Mutating a minibinder against an anti-sigma factor antagonist

The target is an anti-sigma factor antagonist from Streptosporangiaceae.

Target sequence: MDLSMENRLDWTICRVAGEIDIFSAHTLREHLLSALDRPGSRLLLDLSRVTLMDTSGVAVLISTLRRAAQRGGTLRLLAPSQAVCMVLRATGLLAKFAVSSDLTGARTAEPLPNMRLMAS

Starting binder sequence: MSEAERLWDELERVALNEEALRAIREMRREWRSKDATERESKKSVRILKGAIRAVRKVKALLNN

Predicted structure:
Amino acid sequence: MDLSMENRLDWTICRVAGEIDIFSAHTLREHLLSALDRPGSRLLLDLSRVTLMDTSGVAVLISTLRRAAQRGGTLRLLAPSQAVCMVLRATGLLAKFAVSSDLTGARTAEPLPNMRLMAS
Amino acid sequence: MSEAERLWDELERVALNEEALRAIREMRREWRSKDATERESKKSVRILKGAIRAVRKVKALLNN
Repeated sequence: MDLSMENRLDWTICRVAGEIDIFSAHTLREHLLSALDRPGSRLLLDLSRVTLMDTSGVAVLISTLRRAAQRGGTLRLLAPSQAVCMVLRATGLLAKFAVSSDLTGARTAEPLPNMRLMAS
Repeated sequence: MSEAERLWDELERVALNEEALRAIREMRREWRSKDATERESKKSVRILKGAIRAVRKVKALLNN
């Protein structure tokens, strides 16, 4: 499992690649919960490169959602991969999460005049 | 019967409830619309196996 974190103003973008299982879930949980330590923190979790997620990954996502609620923050899943969507849909948990299909650089990175044209 | 078809059968068998079964059947329908190579790929098989394991663990937790 590969993990990267990027902080901007009041957003944190966490990108996850590889497998989320019992061997990697604890590390992922620590990073995600740390990103939500500040009250009102907003966490974007990019799961587009996740190739496998088991029950330990589901537990991490639920724990992260609960921590966000406790801290008055938010969790949003960005472009969850087929592997992630399969597990969340099959367990009936997908509806608990806010999901976006693409990253919107317009909200945090750089306001460009032609942002819509670049995104298309 | 192919391995992917057997895995889909198992996923439907372990479904937690009617809502989960409906979601699984919808995903199976989407999977059937793909090319035969993609349907039977190592990636597809791994994803199915992972989902089955996840559903079984959630089911066991609910049954105590």

All structures and binding outcomes here are computer predictions, not measurements.

The first round makes the mutation Leu16Ile in a binder loop, where leucine rests against target Thr91. Would this variant lose its grip? No, its predicted grip stays about the same. Isoleucine meets the same threonine, so the two similar side chains seem interchangeable. The parent sequence, meaning the best design so far, is unchanged.

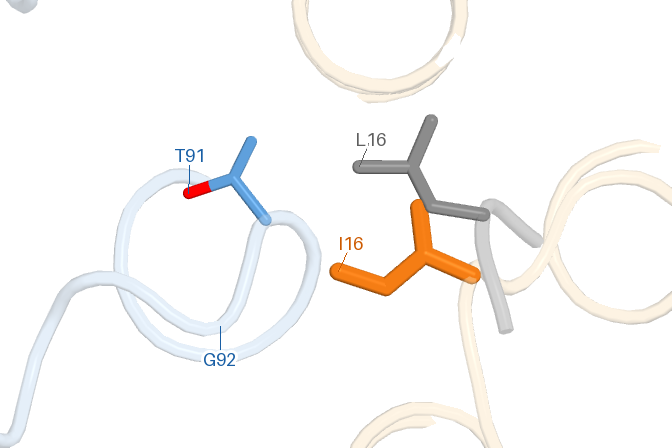
Leu16Ile beside target Thr91 and Gly92, with the old side chain in gray, the new one in orange and target residues in blue. These views use one predicted model apiece and draw its polar contacts as dashes; the description keeps to bonds found in a majority of the models.

Ala20Leu enlarges a residue in the binder's second helix that only grazes target Ala90. Does it leave affinity intact? Yes, predicted affinity holds steady. Leucine reaches target Gly92, apparently to little benefit, and is not kept.

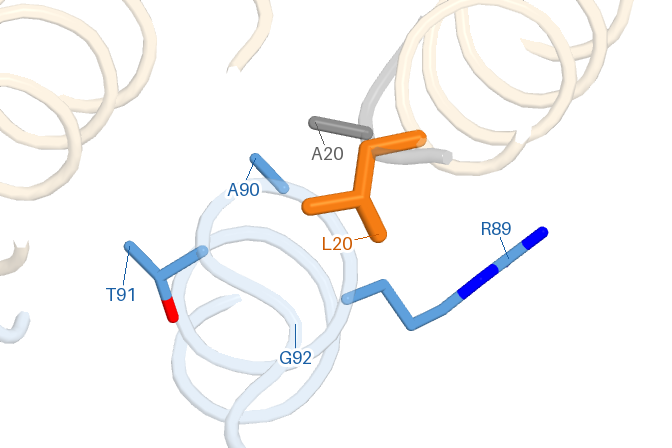
Ala20Leu with target Arg89, Ala90, Thr91 and Gly92.

Farther along that helix, binder Met27 lies against target Met86, Arg89 and Ala90. Is Met27Ile bad news for binding? Yes, predicted binding weakens, so methionine stays. The variant cannot be placed reliably on the target, leaving its contacts unknown. Isoleucine branches close to the backbone and may fit poorly where a flexible chain lay.

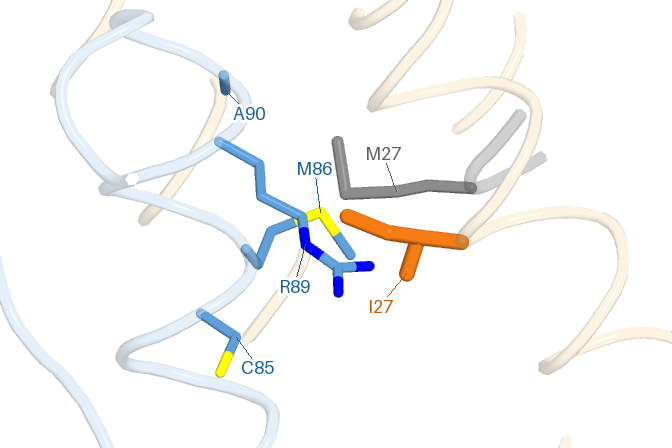
Met27Ile with target Cys85, Met86, Arg89 and Ala90.

Ala20Trp puts a large ring in place of the binder alanine that skims target Ala90. Is it deleterious? No, it is predicted to be neutral and is set aside. Tryptophan covers target Ala90 and Thr91. Binder Leu48 and Val58 gain contacts while Leu16 loses its own, so the changes may offset one another.

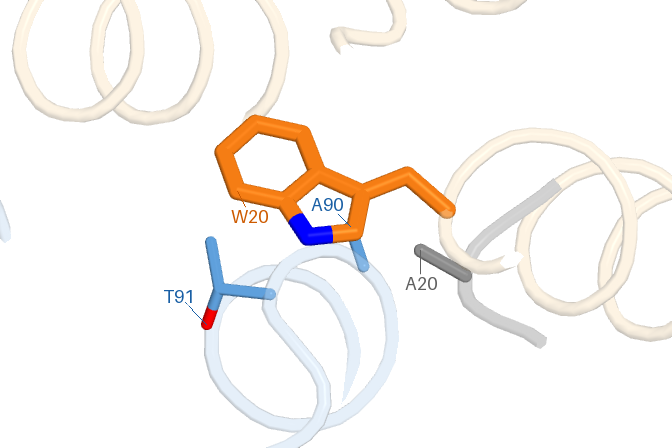
Ala20Trp with target Ala90 and Thr91.

Gly50, in the binder's fourth helix, has no lasting contact with the target. Does Gly50Ala lose or gain affinity? It gains a great deal of predicted affinity and joins the parent sequence. Alanine only brushes target Leu52, Met53 and Val87, which hardly explains so large an effect. It favors a helix much more than glycine does, so it may steady this part of the binder while filling a small gap.

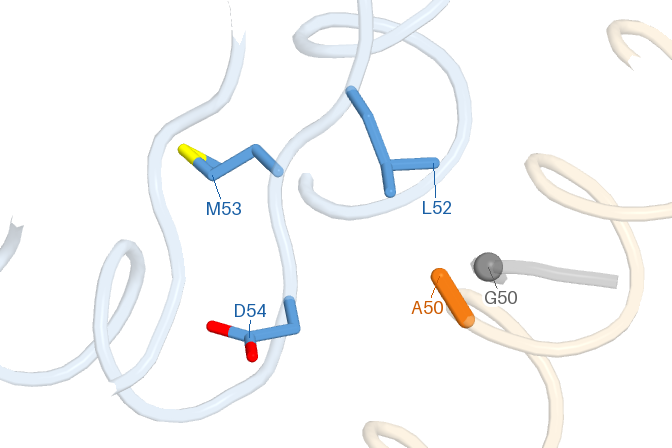
Gly50Ala with target Leu52, Met53 and Asp54.

In the same helix, binder Lys57 leans on target Thr55. Would Lys57Phe loosen the binder's grip? No, the modelled grip tightens, and the mutation is carried forward. Phenylalanine keeps the contact with target Thr55 and adds Val58 and Ala59 on the same target helix. This largely nonpolar patch probably suits an aromatic ring better than a charged chain.

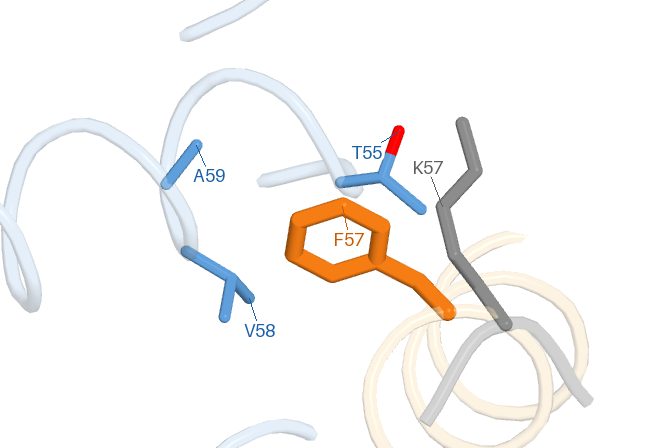
Lys57Phe with target Thr55, Val58 and Ala59.

Lys43Arg swaps one positive residue for another early in the binder's fourth helix, where lysine has no regular partner on the target. Is affinity preserved? Yes, computed affinity is about the same, and lysine stays. Arginine forms a hydrogen bond to target Gln82, but such a bond may do little more than replace one with water.

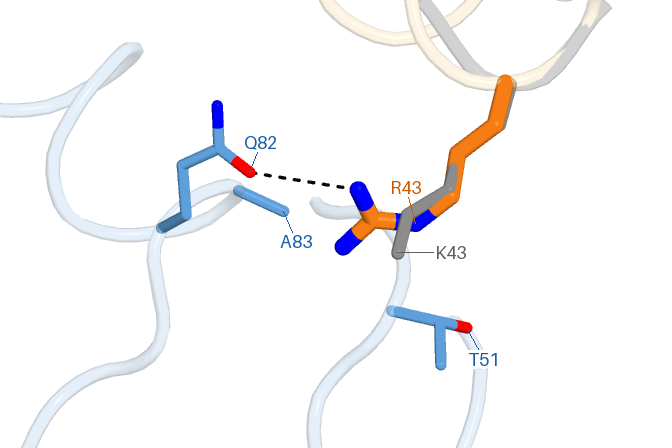
Lys43Arg with target Thr51, Gln82 and Ala83.

The next round pairs Leu16Tyr with Glu26Leu. Binder Leu16 sits against target Thr91, and Glu26, in the binder's second helix, forms a salt bridge with target Arg89. Is the pair bad news? Yes, binding is predicted to suffer, and neither mutation is kept. Both new side chains make only glancing contact with those partners. Losing the charge pairing is a plausible cause, though the two effects cannot be separated.

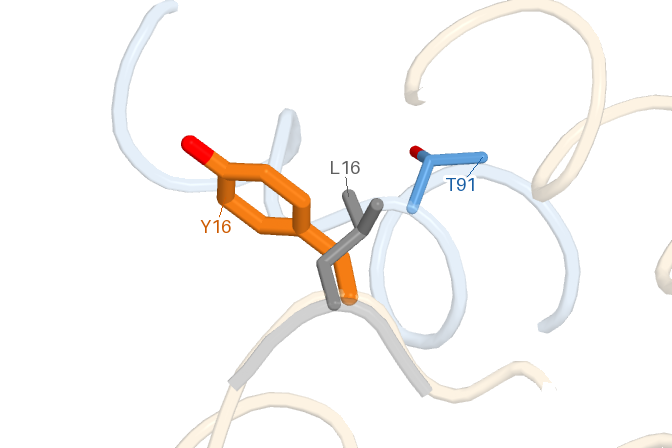
Leu16Tyr with target Thr91.

Ala23Ser adds a hydroxyl to a residue in the binder's second helix that nestles against target Arg89. Does it harm binding? No, the predicted effect is neutral, and alanine remains. Serine touches the arginine more lightly, which suggests that close packing here matters little.

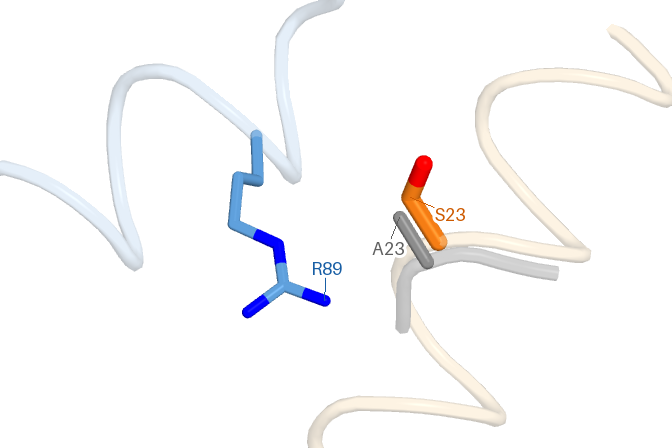
Ala23Ser with target Arg89.

Ala20Leu now returns alongside Arg53Gly. Binder Ala20 grazes target Arg89 and Ala90, while Arg53, in the binder's fourth helix, just reaches target Thr55. Does this variant lose or gain affinity against the parent sequence? It gains predicted affinity, and both mutations are adopted.

Leucine settles on target Gly92, and binder Gly53 and Ala54 make backbone hydrogen bonds to target Thr55. Binder Ala50 also meets target Asp54, while binder Leu16 leaves target Thr91. Removing the long arginine may let the helix sit closer. The earlier neutral result for Ala20Leu points toward the glycine, but it came from a different parent sequence, so the credit stays with the pair.

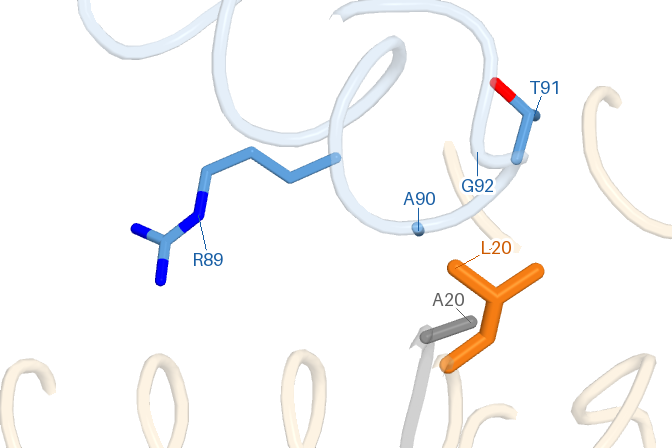
Ala20Leu with target Arg89, Ala90, Thr91 and Gly92.

Ala51, in the binder's fourth helix, lightly touches target Met86, Val87 and Ala90. Would an Ala51Val variant lose its hold? No, its hold is expected to stay much the same, and alanine is retained. Valine presses on target Met86 and Val87, and binder Leu16 regains target Thr91. However, binder Leu48 loses target Met86 and binder Val55 loses target Thr91, so the extra bulk seems merely to redistribute the packing.

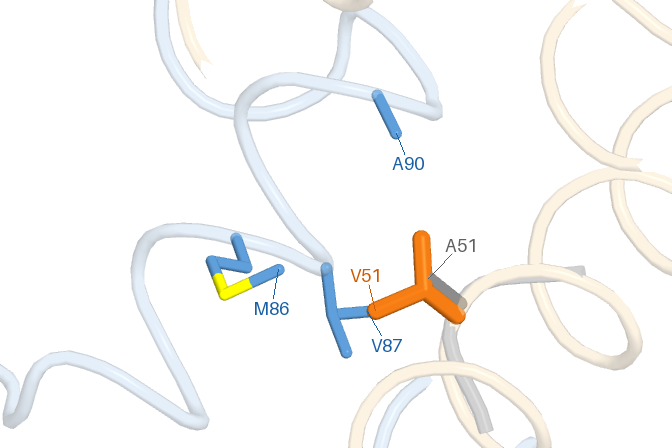
Ala51Val with target Met86, Val87 and Ala90.

Met27Leu and Glu30Asp come together in the binder's second helix. The methionine spans target Met86, Arg89 and Ala90, and the glutamate forms a salt bridge with that arginine. Do they leave affinity intact? Yes, modelled affinity is essentially unchanged, and the parent sequence stands. Leucine still meets target Met86 and Arg89, the shorter aspartate loses the bridge, and binder Leu20 picks up target Thr91. The bridge may be dispensable, and leucine, branching farther from the backbone, may mimic methionine better than isoleucine does.

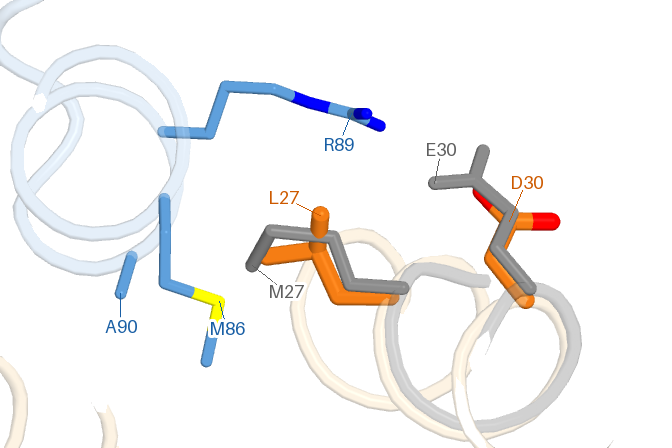
Met27Leu and Glu30Asp with target Met86, Arg89 and Ala90.

On the same helix, binder Ile24 rests on target Ala90. Is Ile24Lys bad news for binding? Yes, predicted binding falls, and isoleucine stays. Lysine still reaches that alanine, but binder Glu26 loses its bridge to target Arg89. Binder Met27 also leaves target Met86, which binder Ala51 now contacts. A positive charge at this nonpolar spot, near the target's arginine, probably unsettles the surrounding contacts.

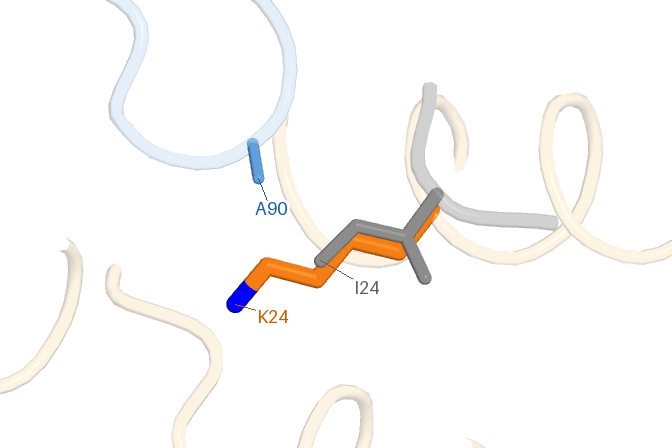
Ile24Lys with target Ala90.

Phe57Ile replaces the binder ring lying across target Thr55, Val58 and Ala59. Is it deleterious? Yes, it is predicted to weaken binding and is not kept. Isoleucine reaches only target Thr55, and binder Gly53 loses its hydrogen bond to that residue. New contacts from binder Leu16, Lys34 and Ala51 do not appear to compensate. The patch seems to need the ring's reach as well as its nonpolar character.

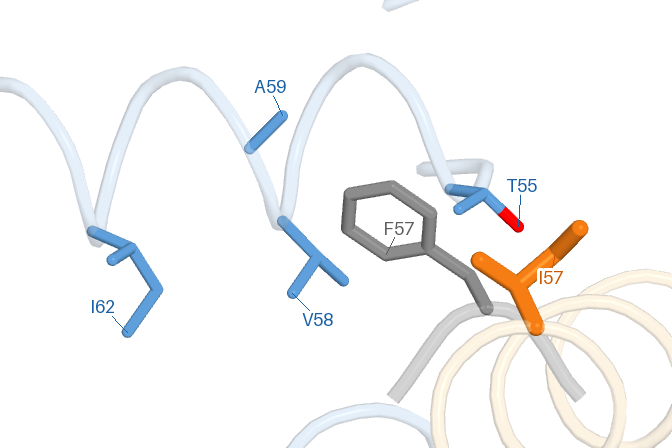
Phe57Ile with target Thr55, Val58, Ala59 and Ile62.

In the current parent sequence, binder Lys43 makes faint contact with target Thr51. Does Lys43Thr lose or gain affinity? Neither, by prediction, so lysine remains. Threonine finds no stable partner. Together with the arginine result, this suggests that the position contributes little.

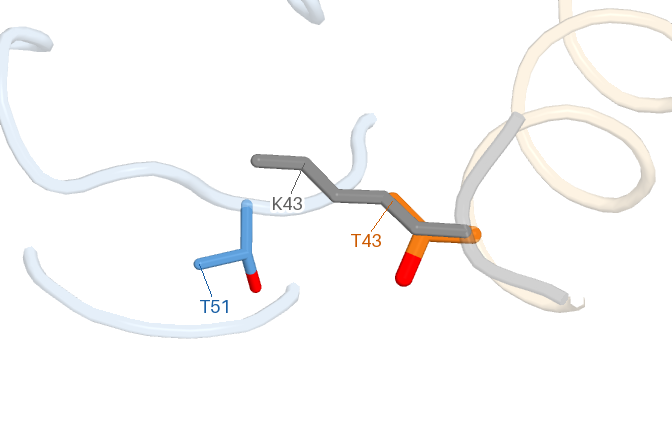
Lys43Thr with target Thr51.

Lys34 sits in a binder loop, just within reach of target Gln82. Would Lys34Tyr loosen the grip? No, the computed grip is about the same, and the mutation is left out. Tyrosine forms a hydrogen bond to the glutamine, where competition from water may again limit the benefit.

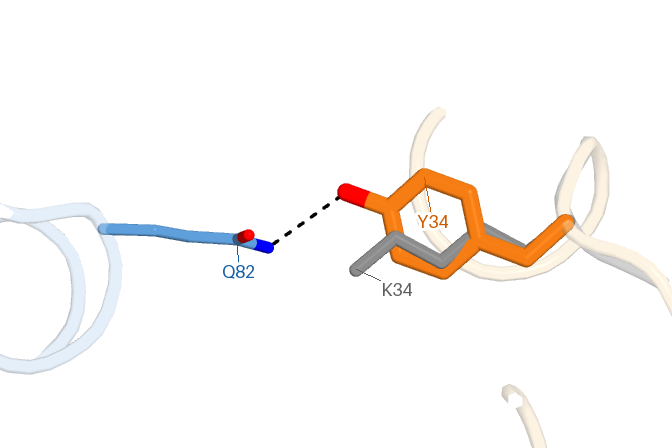
Lys34Tyr with target Gln82.

The best design in the series carries Ala20Leu, Gly50Ala, Arg53Gly and Lys57Phe. It is predicted to bind far better than the start, and its interface is modelled with confidence.

Final binder sequence: MSEAERLWDELERVALNEELLRAIREMRREWRSKDATERESKKSVRILKAAIGAVRFVKALLNN

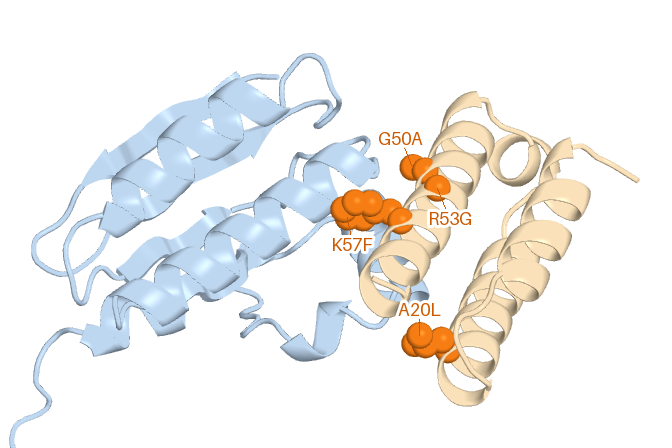
The whole final complex, with the target in pale blue, the binder in pale orange and the side chains that differ from the start as orange spheres.

Against this target, the predictions favor small residues where the binder's fourth helix passes target Asp54 and Thr55. Alanine is much better than glycine at binder position 50. Glycine at 53, introduced together with leucine at 20, accompanies backbone hydrogen bonds to target Thr55. Binder position 57 calls for a broad nonpolar side chain, with phenylalanine outranking both lysine and isoleucine.

Along the target stretch from Met86 to Gly92, the favored binder face is mostly hydrophobic. It includes Ile24 and a methionine, or perhaps leucine, at position 27. Binder Trp8, Ile47, Leu48, Val55 and Val58 also pack here, though no round varies them. Salt bridges link binder Glu26 and Glu30 to target Arg89, and the untested binder Arg46 to target Glu19. Of the binder's two glutamates, Glu26 looks more worth keeping, although each changes only as part of a pair.

The predictions argue against lysine at binder position 24, isoleucine at 27 or 57, and Leu16Tyr combined with Glu26Leu. They show no clear reward for extra bulk alone at binder positions 20 or 51, or for added hydrogen bonds to target Gln82.